A Minibinder for a STAS Domain-Containing Protein, Edit by Edit

What does a binder meet on this target, a STAS domain-containing protein from Actinomycetes? The surface covered here is mostly helical. It mixes nonpolar residues (Leu76, Val80, Leu111, Val114) with positively charged ones (Arg33, Lys84, Arg113), and a short stretch from Gln108 to Gly110 lies among them. Every structure here, and every gain, loss or lack of change, is a computed estimate, not a laboratory measurement.

Target sequence: MAHGLQIHLHLDRGVPVLELTGDLDLTTADELRVHGRELVDAALDRTRSDAAGVSEPPAVVVLDASGVTFVDSSGLGAVVSILKRALAHRAGFSIAGSGPQLRARLAQTGLDRVVALHASTGEAVVAAIGPAADPNRRIPEGGHRAGRGDGAG

The binder is a 90-residue minibinder. Starting sequence: MTTVRPIPNARLSDSEAFIEAYRAVDEIAAANGFADLDSVRSERPEPGLVEVYLDFLDEDGTSRAGRLILTRRRDDDGRVSAEIRVEPLQ

Predicted starting complex, target first:
């Protein structure tokens, strides 16, 4: 019985998506970290390509976990590394298609309050591009912004 | 001695508290020379208390550098607070 992780990075309507199939564990965590860096970099490269001095909305990246069959603490460590990189660069981070194991670990660590979770990549991409992509958009992405946008309080 | 950094516990939502906590992890890890994350897991020793264990590698990537423990508390009034502790190597 072979196991491992297949990883495919692509754009869906301009949104970088990292598709995962297989196990997130000690033997695959390093591969996930490397490709997770590429995922975030893809969002940043698109912003740089538009750098004619025009302000851009924050980029959003999607981790497609619909093919993930197993997650342990090392695999979750790699997911958190991607989240930390996205937060450091003010990019939104969404996870699509999480199964029960991944959802449970996200809930146990509070990460389900930090990342946006969607049932499918299609839904995650639609949320990322938004039905009202106007200059005044202030809609937070899974708790990305503190204060005015998420919890006027 | 373990370093403890409280995260603000003003009227933040649960989401805001966790976001600020995970950002503080980055700061504290860097200040202690911790490099990459090795593993993340959690425990719930009692109701309202969550402990998230973040184990880090050193710059060589070959041995454990240390551990941060993110503790989130929810009191009887529903107020959320968090702190981060640095644990010595074992």
């Amino acid at each position: 019985m072979a196991h491992g992780l297949q990883i495919h990075l692509h754009l869906d309507r301009g949104v970088p998506v990292l598709e995962l199939t297989g196990d997130l564990d000690l033997t695959t965590a390093d591969e996930l970290r490397v490709h997770g860096r590429e995922l975030v970099d893809a969002a940043l490269d698109r912003t740089r390509s538009d750098a004619a001095g025009v302000s851009e909305p924050p980029a959003v990246v999607v981790l497609d976990a619909s093919g993930v069959t197993f997650v342990d603490s090392s695999g979750l460590g790699a997911v958190v590394s991607i989240l930390k990189r996205a937060l450091a660069h003010r990019a939104g981070f969404s996870i699509a298609g999480s199964g029960p194991q991944l959802r449970a670990r996200l809930a146990q660590t509070g990460l389900d309050r930090v990342v946006a979770l969607h049932a499918s990549t299609g839904e995650a991409v639609v949320a990322a591009i938004g039905p009202a992509a106007d200059p005044n958009r202030r809609i937070p992405e899974g708790g990305h912004r503190a204060g005015r946008g998420d919890g006027a309080g | 001695m373990t370093t403890v950094r409280p995260i603000p516990n003003a009227r933040l939502s649960d989401s805001e508290a966790f976001i600020e906590a995970y950002r503080a992890v980055d700061e504290i890890a860097a200040a202690n020379g911790f490099a990459d994350l090795d593993s993340v897991r959690s425990e719930r020793p009692e109701p309202g208390l969550v402990e998230v264990y973040l184990d880090f590698l050193d710059e060589d990537g070959t041995s454990r550098a240390g551990r941060l423990i993110l503790t989130r508390r929810r009191d009887d009034d529903g107020r959320v607070s968090a702190e981060i502790r640095v644990e010595p190597l074992q």

How does the starting design hold on? On its first helix, Asp14 and Asp26 form salt bridges with the target's Arg113 and Lys84. Phe18, Ile19 and Tyr22 lie along the same helix, facing Gly110 to Val114 and Val80. A loop brings Asp36 and Leu37 to Arg33, and strand residues Ser39, Val40, Ser42 and Val52 cover Ser73 to Val80, Gln108 and Thr109. Each candidate below changes the current lead, which at first is this design.

1. What happens if two helix residues are trimmed at once, Tyr22→Phe + Asp26→Ser? The candidate is expected to be a weaker binder, so the current lead stays. In the lead, the Tyr22 side chain hydrogen-bonds to the backbone of the target's Thr109 and rests against Val80 and Leu111, while Asp26 pairs with Lys84. The model gives no reliable placement for the new side chains. A likely reason is that phenylalanine lacks tyrosine's hydroxyl and serine lacks aspartate's charge, though the pair cannot be separated.

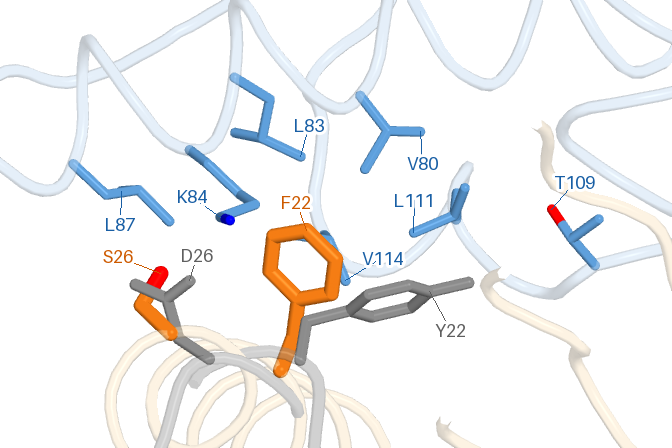
Tyr22→Phe + Asp26→Ser near the target's Val80, Lys84, Thr109 and Leu111, with the old side chains gray, the new ones orange and the target's residues blue. These views use one predicted model apiece and draw its polar contacts as dashes; the text counts only contacts that most of the models share.

2. Can a strand residue at the edge of the interface be made smaller, as in Val52→Ala? The edit is computed to be unfavorable, and the lead is unchanged. Val52 touches the target's Thr109; Ala52 has no lasting contact, probably because its side chain is too short. The binder also shifts. Phe18 and Ile19 trade Arg113 and Val114 for Leu111 and Leu87, Tyr22 picks up Lys84, and Ser15 no longer rests on Arg113.

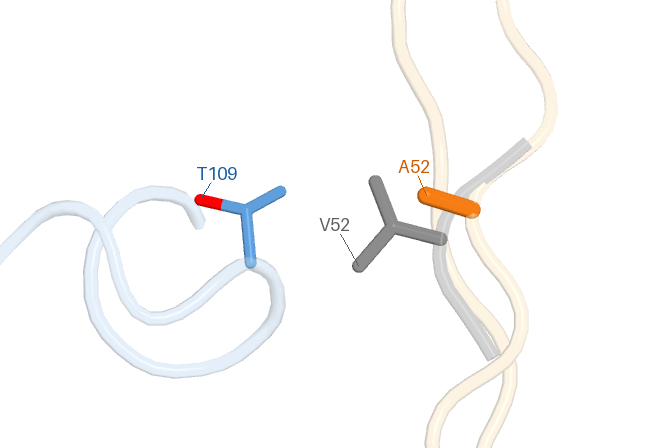
Val52→Ala beside the target's Thr109.

3. What if an aromatic residue on the helix and a serine on a strand both change, Phe18→Thr + Ser42→Ala? The modelled interaction gets stronger, and both edits carry forward. Phe18 sits against the target's Gly110 and Arg113, whereas Thr18 meets Val114. Ala42 keeps Ser42's contact with Gln108 and adds Thr109. Elsewhere, Ser15 loses its packing against Arg113, while Asp36 gains a salt bridge with Arg37. That extra pairing of opposite charges may contribute, but nothing here divides the credit between the edits.

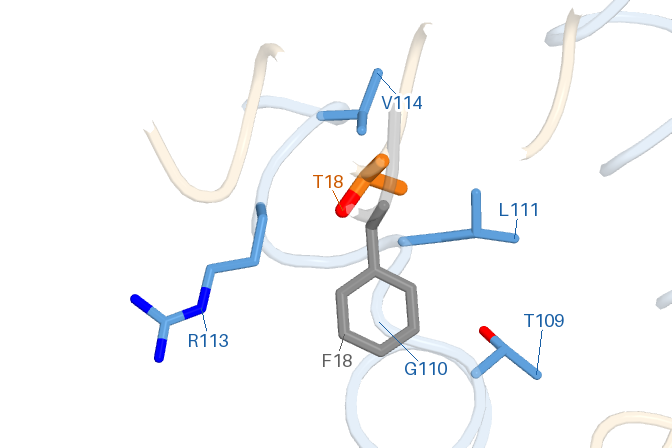
Phe18→Thr near the target's Gly110, Leu111, Arg113 and Val114.

4. Now two neighbors on the helix: how does Ile19→Leu + Tyr22→Asn fare? Together they are predicted to be severely damaging, and the lead stands. Ile19 covers the target's Val114. Tyr22 lies on Leu111 and hydrogen-bonds through its side chain to the backbone of Thr109. The candidate has no dependable pose, so its own contacts cannot be read. Asparagine is smaller and more polar than tyrosine, which probably suits Leu111 poorly, but the leucine may share the blame.

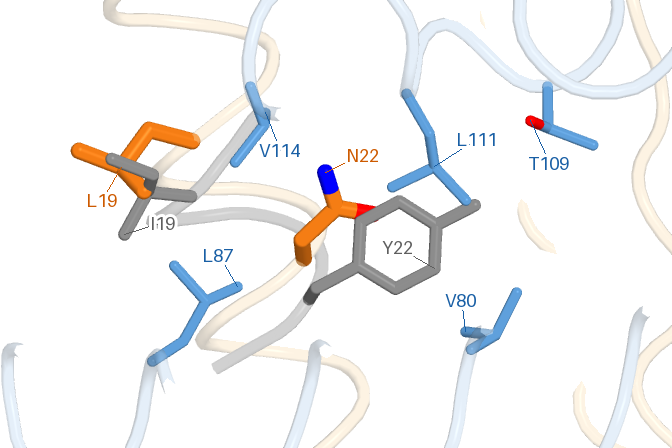
Ile19→Leu + Tyr22→Asn laid onto the earlier design's pose, near the target's Leu87, Thr109, Leu111 and Val114.

5. Does it help to slim a loop residue while enlarging one on a strand, Leu37→Val + Val50→Trp? The candidate is expected to be a far weaker binder, and neither edit is kept. Leu37 covers the target's Gly77, Val80 and Lys84, and its backbone hydrogen-bonds to Arg33. Val50 only grazes Gln108. The model cannot place the new pair with confidence. Tryptophan is much bulkier than valine and may simply not fit, but this candidate alone does not show which edit does the harm.

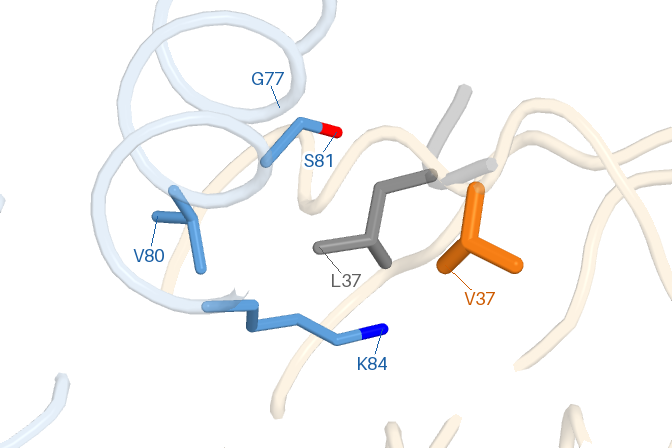
Leu37→Val laid onto the earlier design's pose, near the target's Gly77, Val80, Ser81 and Lys84.

6. What is left of a strand contact when the side chain is removed, as in Val40→Gly? This single edit is predicted to be very harmful, and the lead keeps its valine. Val40 fills in against the target's Leu76, Gly77 and Val80, and its backbone bonds to that of Ser73. With Gly40 the predicted pose is no longer trustworthy. The natural inference is that glycine, having no side chain, leaves the nonpolar Leu76 and Val80 uncovered.

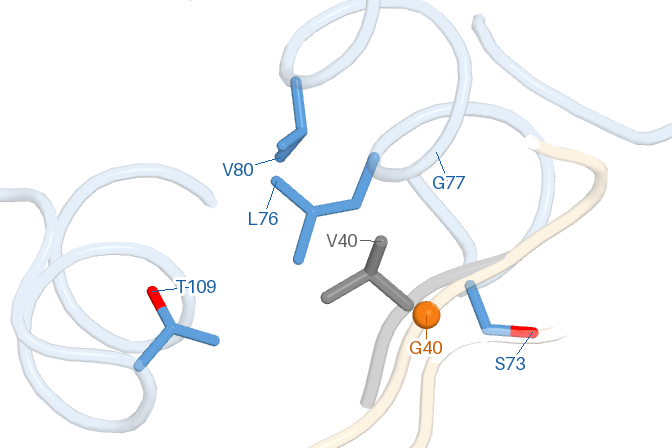
Val40→Gly laid onto the earlier design's pose, near the target's Ser73, Leu76, Gly77 and Val80.

7. And the same removal at a neighboring strand position, Ala42→Gly? Here the edit is predicted to be tolerated, with the candidate about level with the lead, which keeps Ala42. Alanine rests on the target's Gln108 and Thr109, and glycine makes only slight contact with both. Alanine's side chain is a single methyl group, so presumably there is little to lose.

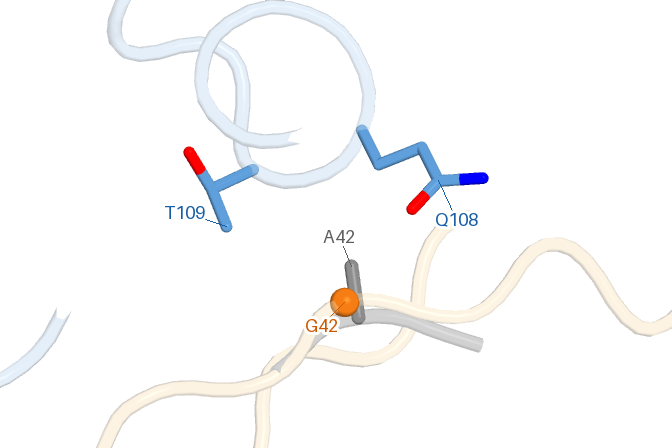
Ala42→Gly beside the target's Gln108 and Thr109.

8. Back on the helix, what does Thr18→Ala + Ile19→Thr do? The modelled interaction gets much weaker, and the lead is unchanged. In the lead, Thr18 and Ile19 both lie against the target's Val114; in the candidate, neither can be placed with confidence. Alanine is smaller than threonine, and threonine is more polar than isoleucine, so Val114 probably loses nonpolar cover. How much each edit costs remains open.

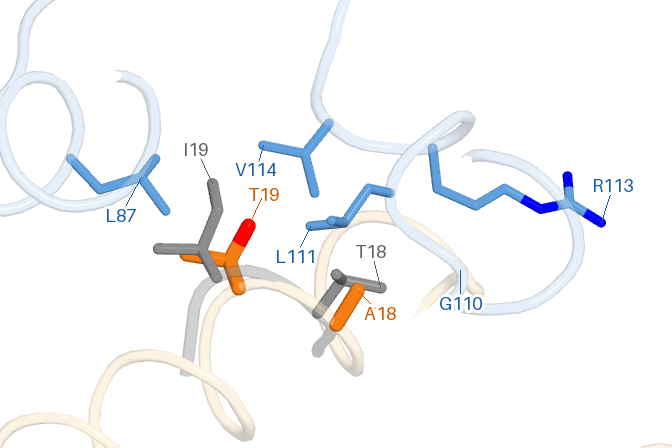
Thr18→Ala + Ile19→Thr laid onto the earlier design's pose, near the target's Leu87, Gly110, Arg113 and Val114.

9. Do residues at the fringe matter? Take Phe56→Ile + Arg72→Tyr, both on strands. The candidate is computed to be strongly unfavorable, and neither edit is adopted. Yet the contacts at stake are small. Phe56 lightly meets the target's Lys84, and Ile56 has no lasting contact. Arg72 brushes Thr109 and Gly110, and Tyr72 only Thr109. Leu37 also lets go of Lys84. These changes do not explain so large a drop.

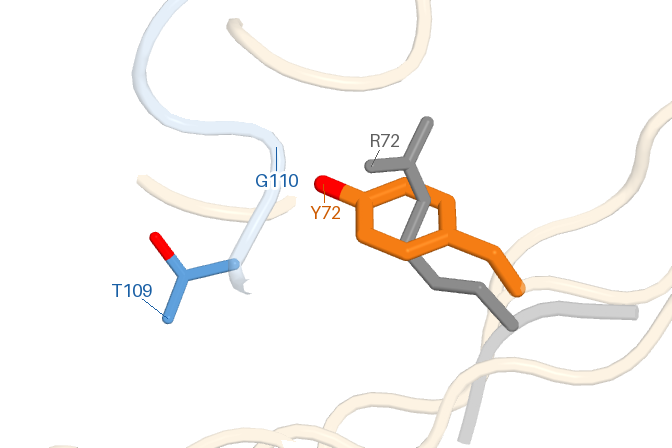
Arg72→Tyr near the target's Thr109 and Gly110.

10. What if a charged helix residue becomes a large aromatic one, Asp26→Phe? The edit is predicted to be highly advantageous, and Phe26 joins the lead. Asp26 has a salt bridge with the target's Lys84. Phe26 gives that up but lies against Val80, Lys84 and Leu87. Thr18 now also reaches Gly110 and Arg113, and Tyr22 reaches Val114, while Leu37 leaves Lys84. The likely reason is that a big nonpolar ring suits Val80 and Leu87 better than a charge does.

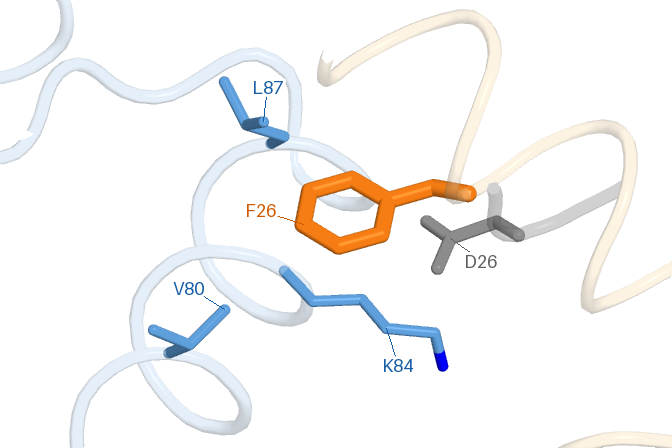
Asp26→Phe near the target's Val80, Lys84 and Leu87.

11. How much does the loop side chain matter when it changes alone, Leu37→Val? The edit is predicted to be harmless, with no real change in strength, and the lead keeps leucine. Both residues hydrogen-bond through their backbone to the target's Arg33 and Ser81, and both touch Gly77. Valine gives up Val80, and Val40 loses Gly77. Since valine is also nonpolar and the backbone bonds persist, the swap probably costs little.

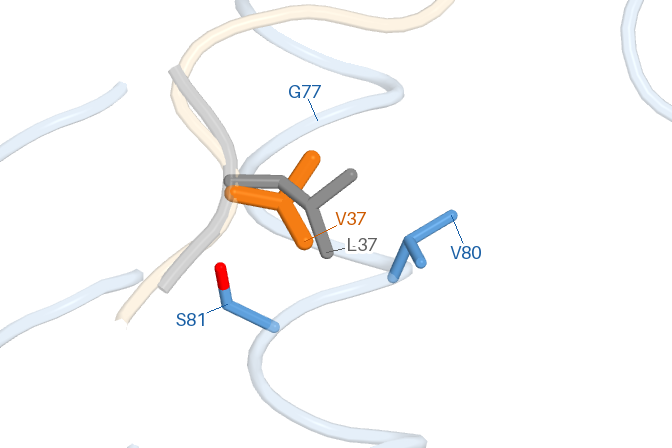
Leu37→Val, with the old binder laid onto the new pose, near the target's Gly77, Val80 and Ser81.

12. Next door in the loop, can an acid become its uncharged relative, Asp36→Gln? The candidate is expected to be a weaker binder, so aspartate stays. Asp36 forms a salt bridge with the target's Arg37 and rests on Arg33 and Ser81. Gln36 keeps only Arg33. Further off, Tyr22 loses Val114, and backbone hydrogen bonds from Ala35 to Lys84 and from Leu37 to Ser81 disappear. The simplest inference is that glutamine, with no charge, cannot replace the salt bridge.

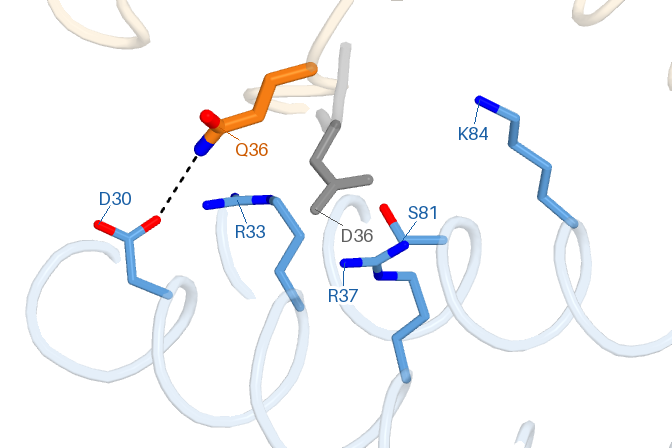
Asp36→Gln near the target's Arg33, Arg37, Ser81 and Lys84.

13. Does the hydroxyl of a strand serine earn its place? Ser39→Ala puts that to the test. The candidate is computed to be on a par with the lead, which keeps serine. Both side chains sit against the target's Ser73. The hydroxyl makes no listed hydrogen bond to the target, which may be why losing it matters so little.

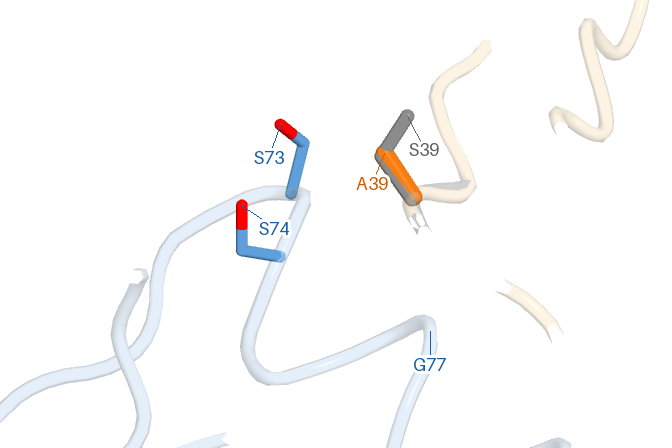
Ser39→Ala near the target's Ser73, Ser74 and Gly77.

14. What if that alanine comes with a new helix residue, Tyr22→Ile + Ser39→Ala? The pair is predicted to be badly damaging, and the lead remains. Ser39→Ala is neutral alone in this same lead, so suspicion falls on Ile22. It keeps Tyr22's contact with the target's Leu111 but loses Val114 and the side-chain hydrogen bond to the backbone of Thr109, a bond that isoleucine, being nonpolar, cannot make. Thr18 also loses Gly110 and Arg113, and Ala35 its backbone bond to Lys84. A new hydrogen bond from Ser15 to the backbone of Arg113 does not make up for this.

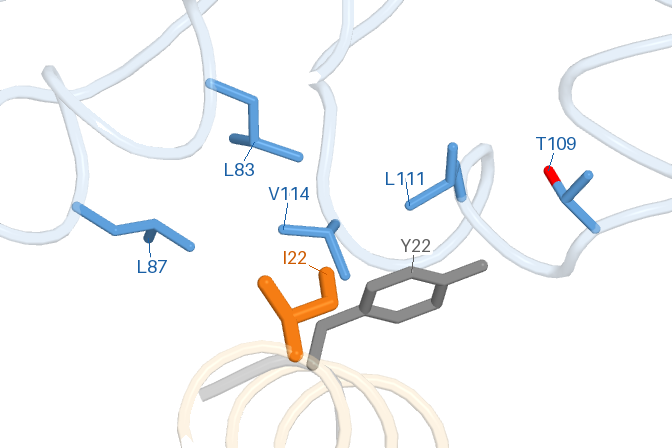
Tyr22→Ile near the target's Leu87, Thr109, Leu111 and Val114.

15. And if the loop valine returns with a reversal of charge elsewhere, Leu37→Val + Arg44→Glu? The candidate is expected to be a stronger binder, and both edits enter the lead. Val37 keeps its backbone bond to the target's Arg33 and covers Gly77, Val80 and Ser81, but loses its backbone bond to Ser81. Asp36 gains a hydrogen bond to Ser81 and leaves Arg33. Tyr22 loses Val114, and Ala35 its bond to Lys84. Leu37→Val is neutral alone in the same lead, so the gain seems to need Glu44. Yet neither Arg44 nor Glu44 has a lasting contact with the target, so the contacts do not explain how it helps.

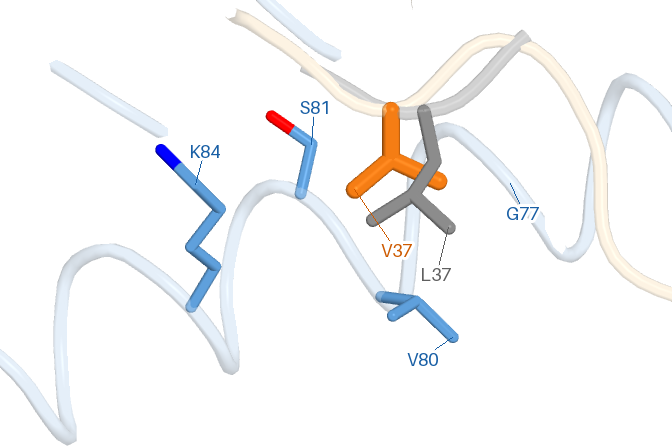
Leu37→Val near the target's Gly77, Val80, Ser81 and Lys84.

Which design comes out best overall? It is this last one, carrying Phe18→Thr, Asp26→Phe, Leu37→Val, Ser42→Ala and Arg44→Glu, and it is predicted to bind far more strongly than the starting design.

Final sequence: MTTVRPIPNARLSDSEATIEAYRAVFEIAAANGFADVDSVRAEEPEPGLVEVYLDFLDEDGTSRAGRLILTRRRDDDGRVSAEIRVEPLQ

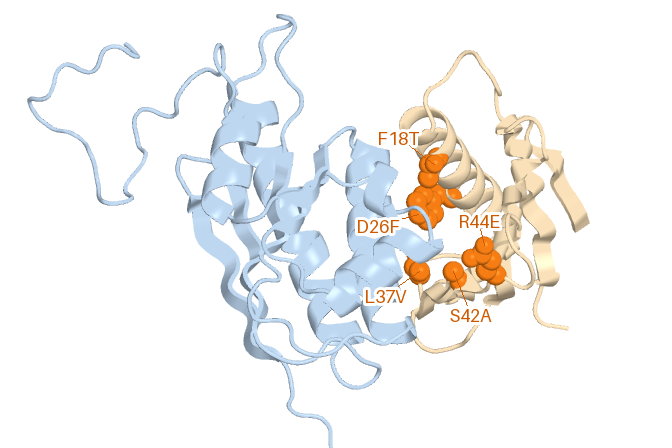
The whole final complex, with the target pale blue, the binder pale orange and the side chains that differ from the start shown as orange spheres.

So what does this target want from a binder? The predictions favor a large aromatic side chain at position 26, against Val80, Lys84 and Leu87. They favor tyrosine at 22, which combines a ring with a hydroxyl; phenylalanine, asparagine and isoleucine all appear in weaker candidates, though always with a second edit. Valine suits 40 and 52, where glycine and alanine respectively are predicted to cost strength. An acid suits 36, facing Arg37.

Where is there freedom? Position 37 accepts leucine or valine, 39 serine or alanine, and 42 alanine or glycine. Threonine at 18 and isoleucine at 19 belong to the best design, but their edits always come in pairs, so their separate worth is unsettled. Glutamate at 44 looks useful for reasons the contacts do not show.

What is best avoided? The predictions speak against stripping nonpolar cover from Leu76 and Val80, and against removing the charge at 36. Tryptophan at 50 is suspect, since its partner edit proves harmless alone in a later lead. Changing 56 and 72 together also looks risky, though which one matters is unknown.